Side-chain substitutions in a minibinder against a flavin reductase

The target is a flavin reductase from Micromonospora.

Target sequence: MADAVIHAPTRPTWLCRACGSPWPCLTRKRQLKVLFQCDAVRMRRHLVRYLADASADLGESSTRQLTERLLGWCDRPLPRPP

Starting binder sequence: SNKSKFEAFKEAVQNAPPDIKKKLKKLKKEPSDELAEEIMKIMASRGNEPAIRMVRDVGPKNFVLLLIVVVKRYL

The predicted pose of the binder on its target:
């Protein structure tokens, strides 16, 4: 009941536990940009552990798409909040 | 035929020839992006198809990082 604020991935589906969007959701991306001071190399090193997990859960057909989803945003500015 | 590209890559790391396995064990003990990149190039030059497919799918920069995770977890 009280766990709705954590933007962590559910396994094996890889949806955000808090908001239901594909993980990482926009909120989590913003959190990670703050946490790593926008350092894309540090973020990718952190996130590649999730890529290994997601690759194991979601199978062959999604490897290129998972990589773009999990890591591709690290080098780009995020959309501003509405 | 049911084996994912990631599972095939894990097995290729686990079953690497002795000279590559020695470098992989060094990478596990002393992680280094430079050593991971060296191993990536050696595996590709020797026609290691699971590694080649993985580099194509994730890119060489991400492969370097992923290899370090794989050796730590599965070697």
């Amino acid at each position: 009941m009280a766990d709705a604020v954590i933007h962590a991935p559910t396994r094996p589906t890889w949806l955000c536990r808090a908001c239901g969007s594909p993980w990482p959701c926009l909120t989590r991306k913003r959190q990670l940009k703050v946490l790593f001071q926008c350092d894309a190399v540090r973020m990718r090193r952190h996130l590649v552990r999730y890529l290994a997990d997601a690759s194991a859960d979601l199978g062959e057909s999604s490897t290129r798409q998972l990589t773009e989803r999990l890591l591709g945003w690290c080098d780009r500015p995020l959309p501003r909040p509405p | 035929s049911n084996k994912s590209k990631f599972e095939a890559f894990k097995e290729a790391v686990q079953n690497a020839p002795p000279d590559i396995k020695k470098k992989l064990k060094k990478l596990k003990k002393e992680p280094s992006d430079e050593l991971a990149e060296e191993i990536m190039k050696i595996m590709a030059s020797r026609g290691n198809e699971p590694a080649i497919r993985m580099v194509r799918d994730v890119g060489p920069k991400n492969f370097v990082l992923l290899l370090i995770v794989v050796v730590k977890r599965y070697l």

The structures and binding effects described here, however plausible, are computed rather than measured.

1. The first round applies K5Y/D57Y to the binder. Lys5 has no stable target contact, while Asp57 rests against target Thr63 and forms a salt bridge with target Arg64. The pair is predicted to underperform the starting design by a wide margin. No reliable binding pose emerges. Loss of the salt bridge may contribute, but the two effects cannot be separated.

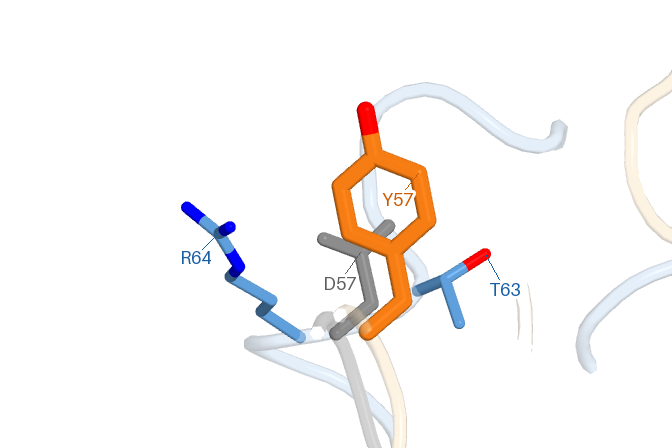
D57Y beside target Thr63 and Arg64, with the old side chain gray, the new one orange and target residues blue. Dashes in these pictures mark polar contacts in a single prediction; the discussion ignores those that don't recur across predictions.

2. D57Y/V69W replaces the same aspartate along with binder Val69, which lies against target Arg49. The variant's predicted engagement with the target fades sharply. Its placement is again uncertain, and the shared D57Y suggests, without proving, that a bulky neutral ring is a poor replacement for the carboxylate.

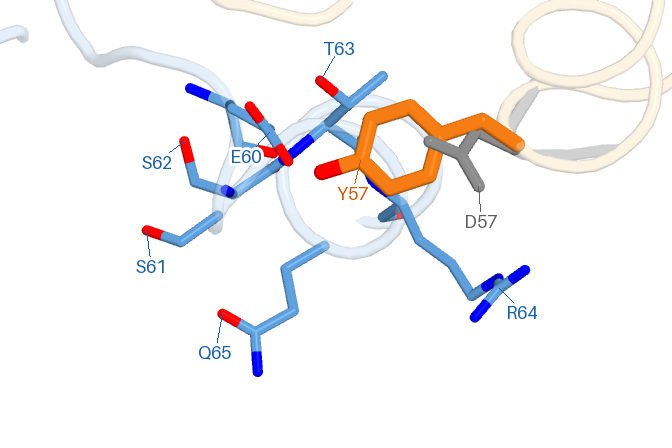
D57Y overlaid on the earlier design's pose, with target Glu60 through Gln65.

3. D33E lengthens binder Asp33, the salt-bridge partner of target Arg45. Predicted binding holds roughly steady, and the starting design remains the current lead. Glu33 keeps the bridge, so the site appears to accept either length of acid. Elsewhere, binder Asp57 gains packing against target Arg64, and binder Arg73 no longer sits near the like-charged target Arg49, with no evident net benefit.

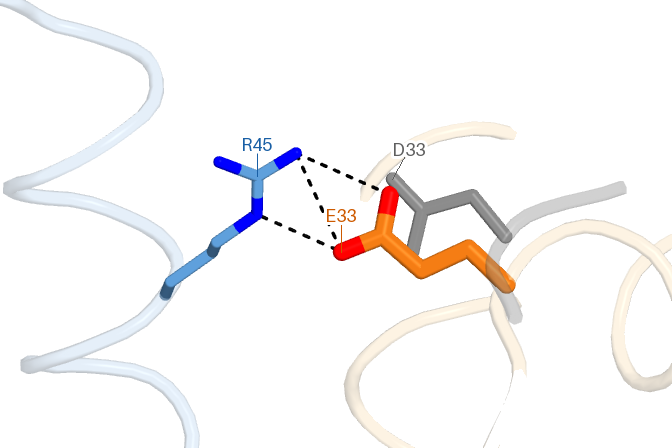
D33E with target Arg45.

4. F6A removes the ring of Phe6, in the binder's first helix, which covers target Ala52, Ser55 and Ala56. The variant is expected to bind far more loosely. Ala6 only grazes Ser55. This single substitution isolates the position's importance, and a methyl group is probably too small to bury that patch of short target side chains.

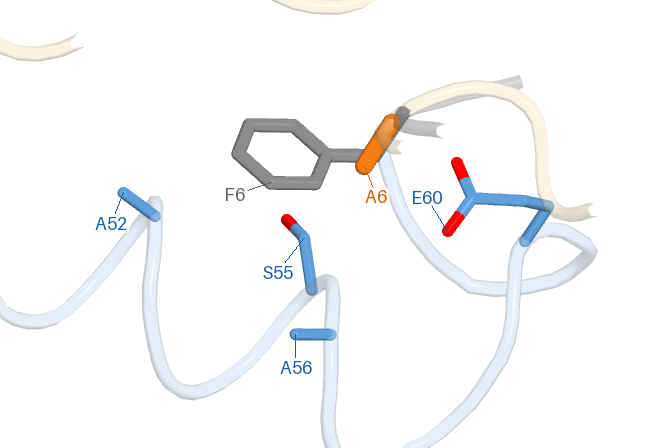
F6A with target Ala52, Ser55, Ala56 and Glu60.

5. D33T/L66M alters the acid paired with target Arg45 and also Leu66, in the binder's fifth helix, which contacts target Val48 and Ala52. The combination greatly hinders predicted binding. No dependable complex is obtained. Threonine cannot form a salt bridge and methionine is more flexible than leucine, so either could be responsible.

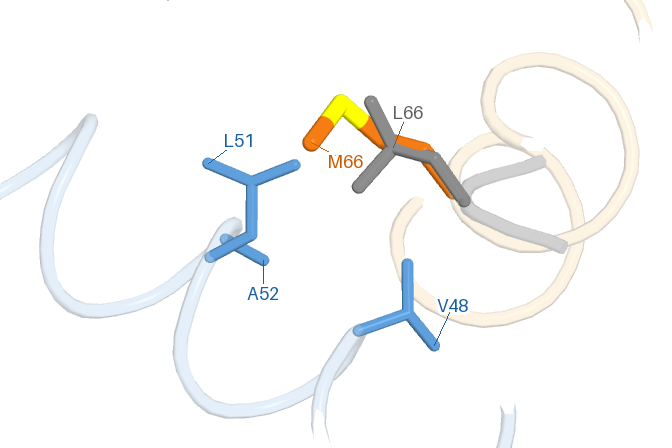
L66M with target Val48, Leu51 and Ala52.

6. F6L/L65N changes the ring over target Ala52, Ser55 and Ala56, together with binder Leu65, which nestles against target Arg44, Arg45 and Val48. In the model, it falls far short of the current lead. The binder cannot be placed reliably, plausibly because a smaller side chain at one site and a polar amide at the other both reduce hydrophobic burial.

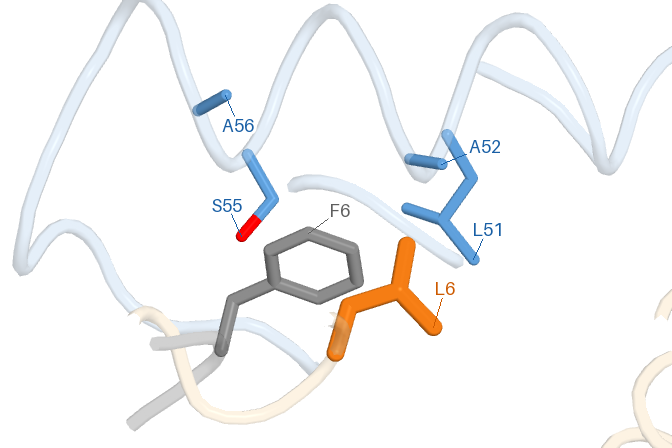
F6L with target Leu51, Ala52, Ser55 and Ala56.

7. D33N/L66R revisits the binder's bridge to target Arg45 and its packing against target Val48 and Ala52. Computed engagement weakens greatly. There is no trustworthy pose to inspect, but removing an acid while adding a positive charge would seem ill suited to this arginine-rich surface.

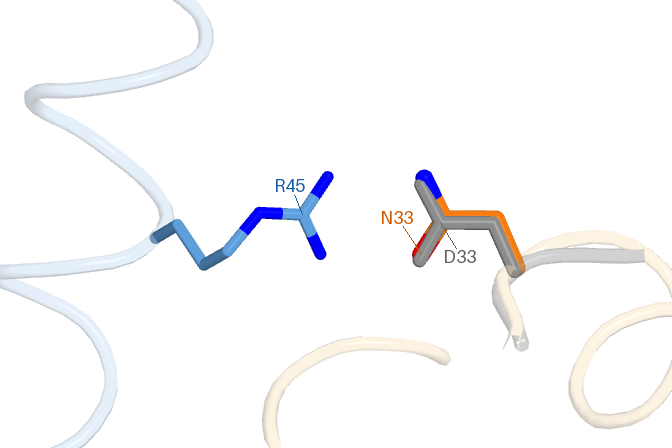
D33N overlaid on the earlier design's pose, with target Arg45.

8. K5P/K61E replaces lysines in the binder's first and fifth helices, neither in steady contact with the target. Predicted binding improves, and this variant becomes the current lead. Binder Glu61 forms a salt bridge with target Arg44, which also gains a hydrogen bond from binder Asn62, whereas Pro5 merely brushes target Thr63. The charge reversal offers the readier explanation, although neither substitution is tested alone.

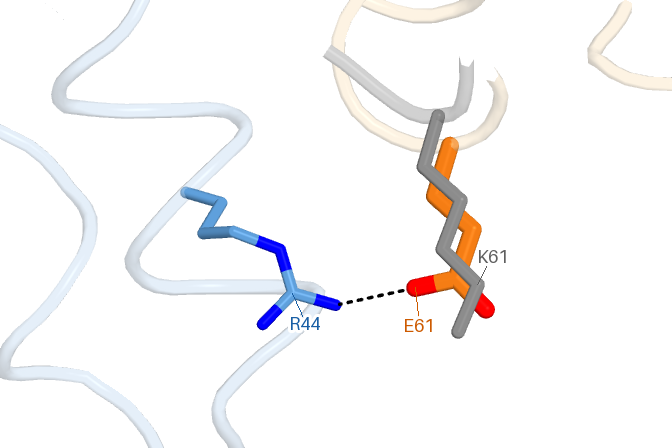
K61E with target Arg44.

9. D57F/L66M, built on the new lead, changes the binder's partner for target Thr63 and Arg64 and the leucine that now touches only target Val48. The variant is predicted to bind much more loosely. Its pose is unresolved. As in the first two rounds, an aromatic ring displaces the acid at position 57, though always alongside a second change.

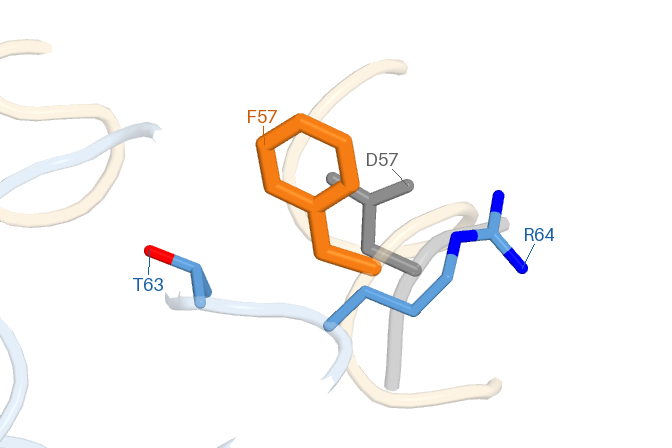
D57F with target Thr63 and Arg64.

10. R73W replaces binder Arg73, which forms a salt bridge with target Asp53 and a hydrogen bond to the backbone of target Arg49. The substitution hinders modelled binding. Trp73 leans on Arg49 but makes neither polar contact, and the bridge from binder Glu61 to target Arg44 also disappears. The added packing apparently cannot repay these losses.

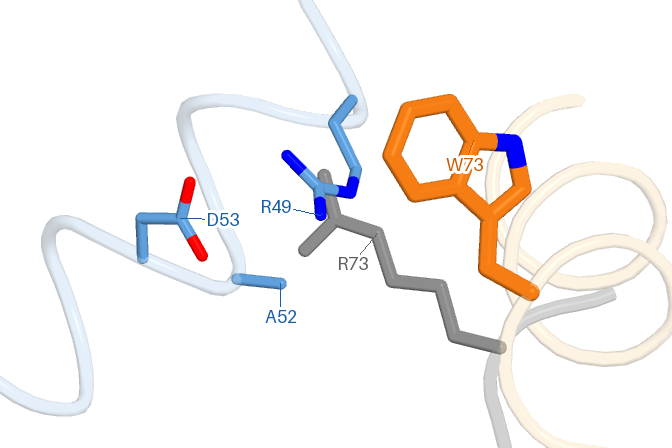
R73W with target Arg49, Ala52 and Asp53.

11. N62D/R73V changes that same arginine and binder Asn62, which hydrogen-bonds to target Arg44 and touches target Leu71. The pair is predicted to underperform the current lead severely. No convincing pose results. Valine cannot pair with target Asp53, and a charged aspartate may be costly to bury beside Leu71, even with an arginine nearby.

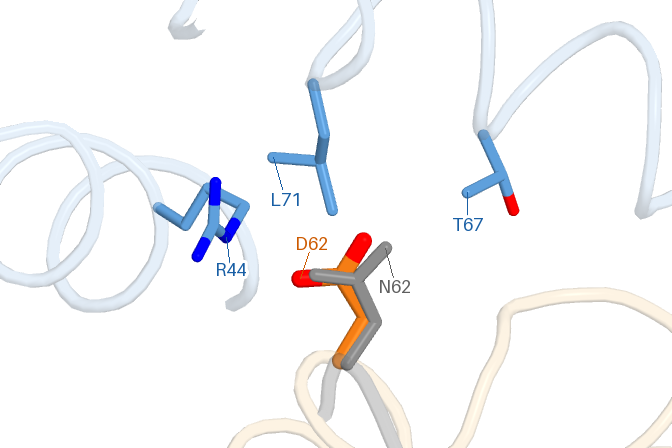
N62D overlaid on the earlier design's pose, with target Arg44, Thr67 and Leu71.

12. P5S/V58Y alters binder Pro5, in faint contact with target Thr63, and Val58, which sits in the binder's fourth helix against target Thr67. Predicted engagement drops steeply. The pose shifts, with Ser5 hydrogen-bonding to target Glu60, Tyr58 reaching target Leu51, Ala52 and Thr63, and binder Asn62 bonding to Thr67. However, binder Phe6 leaves target Ser55, and binder Asp57 loses both its partners and approaches the like-charged Glu60. The large tyrosine may force this rearrangement, creating contacts at the expense of more useful ones.

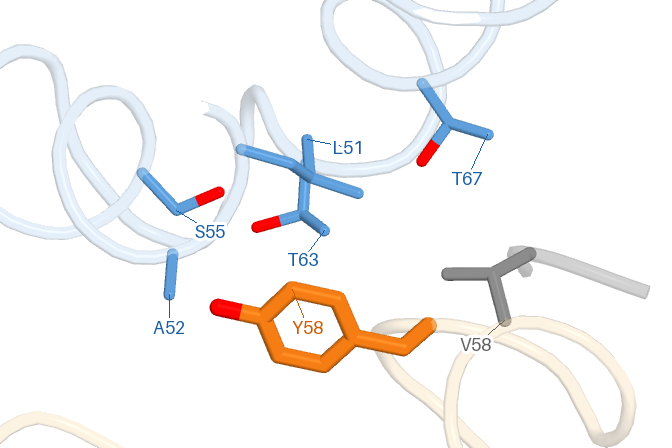
V58Y with target Leu51, Ala52, Ser55, Thr63 and Thr67.

13. D33N/L66K exchanges the binder residues that meet target Arg45 and Val48, respectively. Computed binding deteriorates greatly. The complex is too uncertain to assign contacts, but the chemistry echoes round 7, with an acid removed and a positive charge introduced at a hydrophobic site.

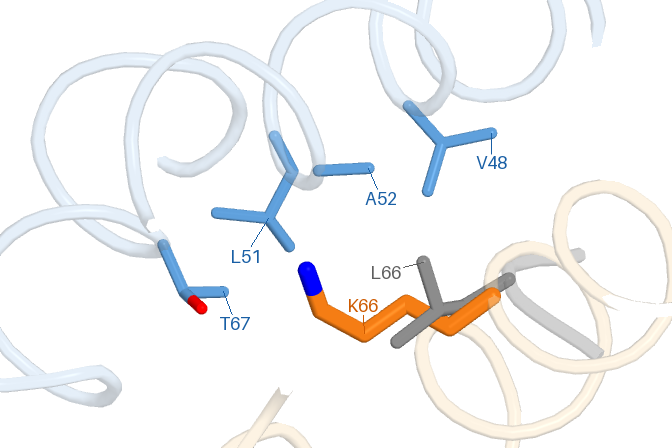
L66K overlaid on the earlier design's pose, with target Val48, Leu51, Ala52 and Thr67.

14. E61Q/L66M neutralizes the binder's partner for target Arg44 and replaces the leucine on target Val48. The variant is expected to bind more loosely. Met66 spreads across target Val48, Leu51 and Ala52, but Gln61 makes no lasting contact and binder Asn62 loses its hydrogen bond to Arg44. The broader packing seemingly does not offset the lost polar interactions.

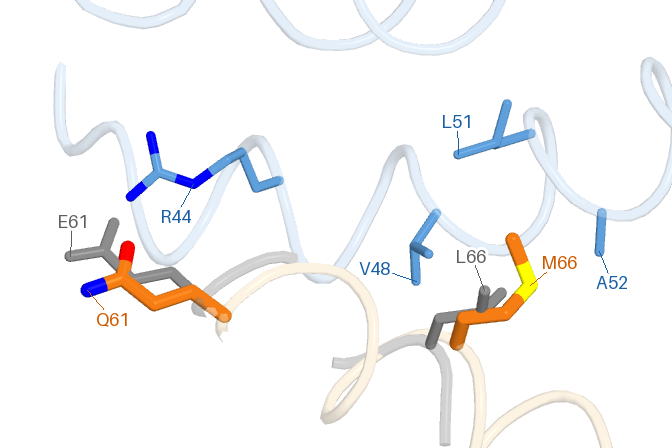
E61Q/L66M with target Arg44, Val48, Leu51 and Ala52.

15. D33S/L65M changes the acid facing target Arg45 and the leucine among target Arg44, Arg45 and Val48. Together they hinder predicted binding. Met65 keeps the same neighbours, while Ser33 disengages and binder Asn62 loses its bond to Arg44. Binder Ser4, Phe6 and Leu66 regain contact with target Gly59, Ala56 and Ala52, respectively, but the missing polar contacts probably matter more.

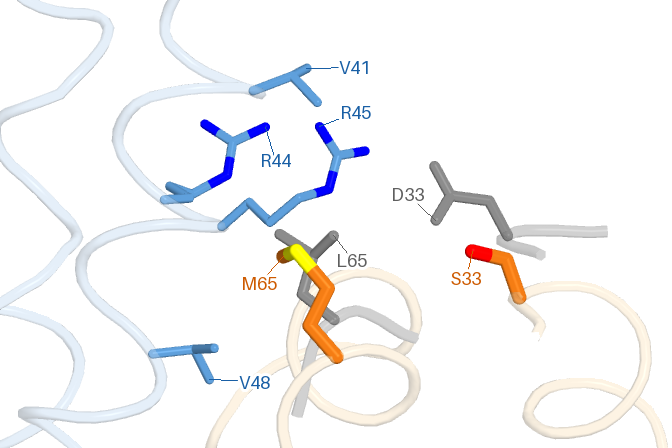
D33S/L65M with target Val41, Arg44, Arg45 and Val48.

16. D33E/L66V lengthens the acid at target Arg45 and shortens the side chain on target Val48. Its predicted binding trails the current lead by a long way. Both new residues keep those contacts, yet binder Glu61 and Asn62 lose their polar links to target Arg44. Because D33E is about neutral in the starting design, suspicion falls on the shorter, branched valine, which may seat the helix differently.

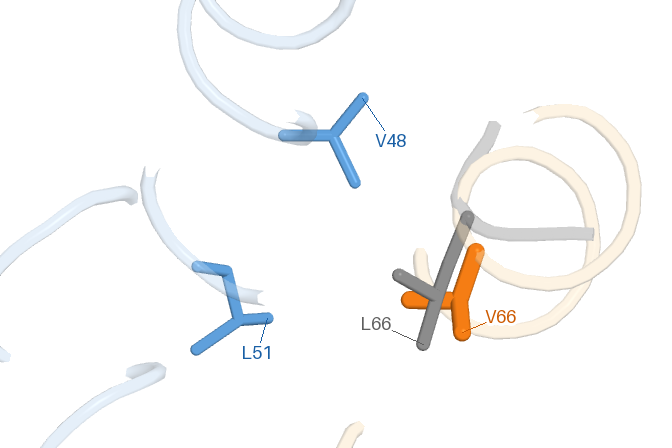
L66V with target Val48 and Leu51.

17. V69P replaces the valine in the binder's fifth helix that rests on target Arg49. Predicted engagement intensifies, and the variant becomes the current lead. Pro69 still touches Arg49, while binder Phe6 and Leu66 now reach target Leu51 and binder Tyr74 meets target Ala52. Proline usually disturbs a helix, but here a local change in geometry may bring other side chains closer to the target.

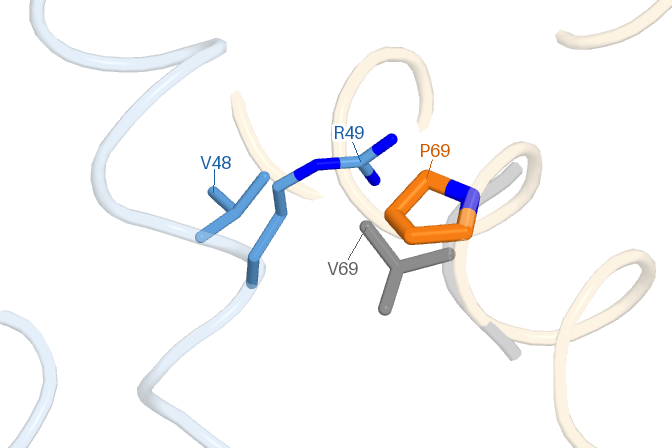
V69P with target Val48 and Arg49.

The best design overall carries K5P/K61E/V69P. It is predicted to bind far better than the starting design, and its interface is modelled with confidence.

Final binder sequence: SNKSPFEAFKEAVQNAPPDIKKKLKKLKKEPSDELAEEIMKIMASRGNEPAIRMVRDVGPENFVLLLIPVVKRYL

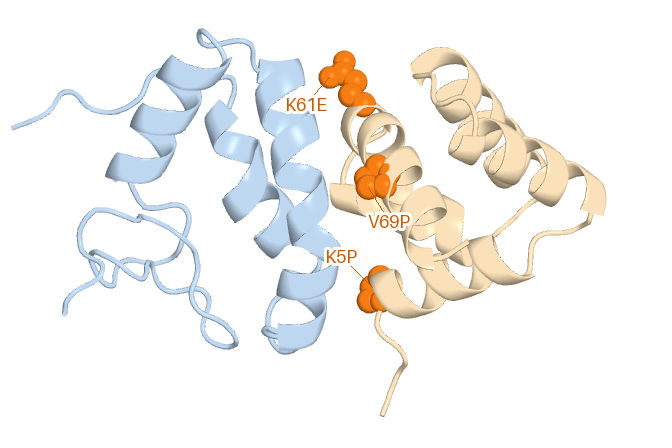
The final complex, with the target pale blue, the binder pale orange and side chains that differ from the start as orange spheres.

The predictions favor a binder that covers the target's helical patch around Val48, Leu51 and Ala52 with well-fitted hydrophobic side chains. On the binder, this means a large ring at position 6, leucines at 65 and 66, and a compact valine at 58, with Tyr74 adding contact. Proline at 69 is favored over valine, apparently for its effect on packing elsewhere.

Around this centre, the predictions favor complementary charges. Binder acids at 33, 57 and 61 meet target Arg45, Arg64 and Arg44, respectively, with either aspartate or glutamate serving at 33. Binder Asn62 adds a hydrogen bond to target Arg44, and binder Arg73 pairs with target Asp53.

The clearest changes to avoid are trimming binder Phe6 to alanine and trading binder Arg73 for tryptophan. Paired substitutions argue, less decisively, against neutralizing the acids, placing aromatic rings at 57 or 58, making 65 polar, and shortening 66 or giving it a positive charge. In these models, extra packing does not compensate when a salt bridge is lost.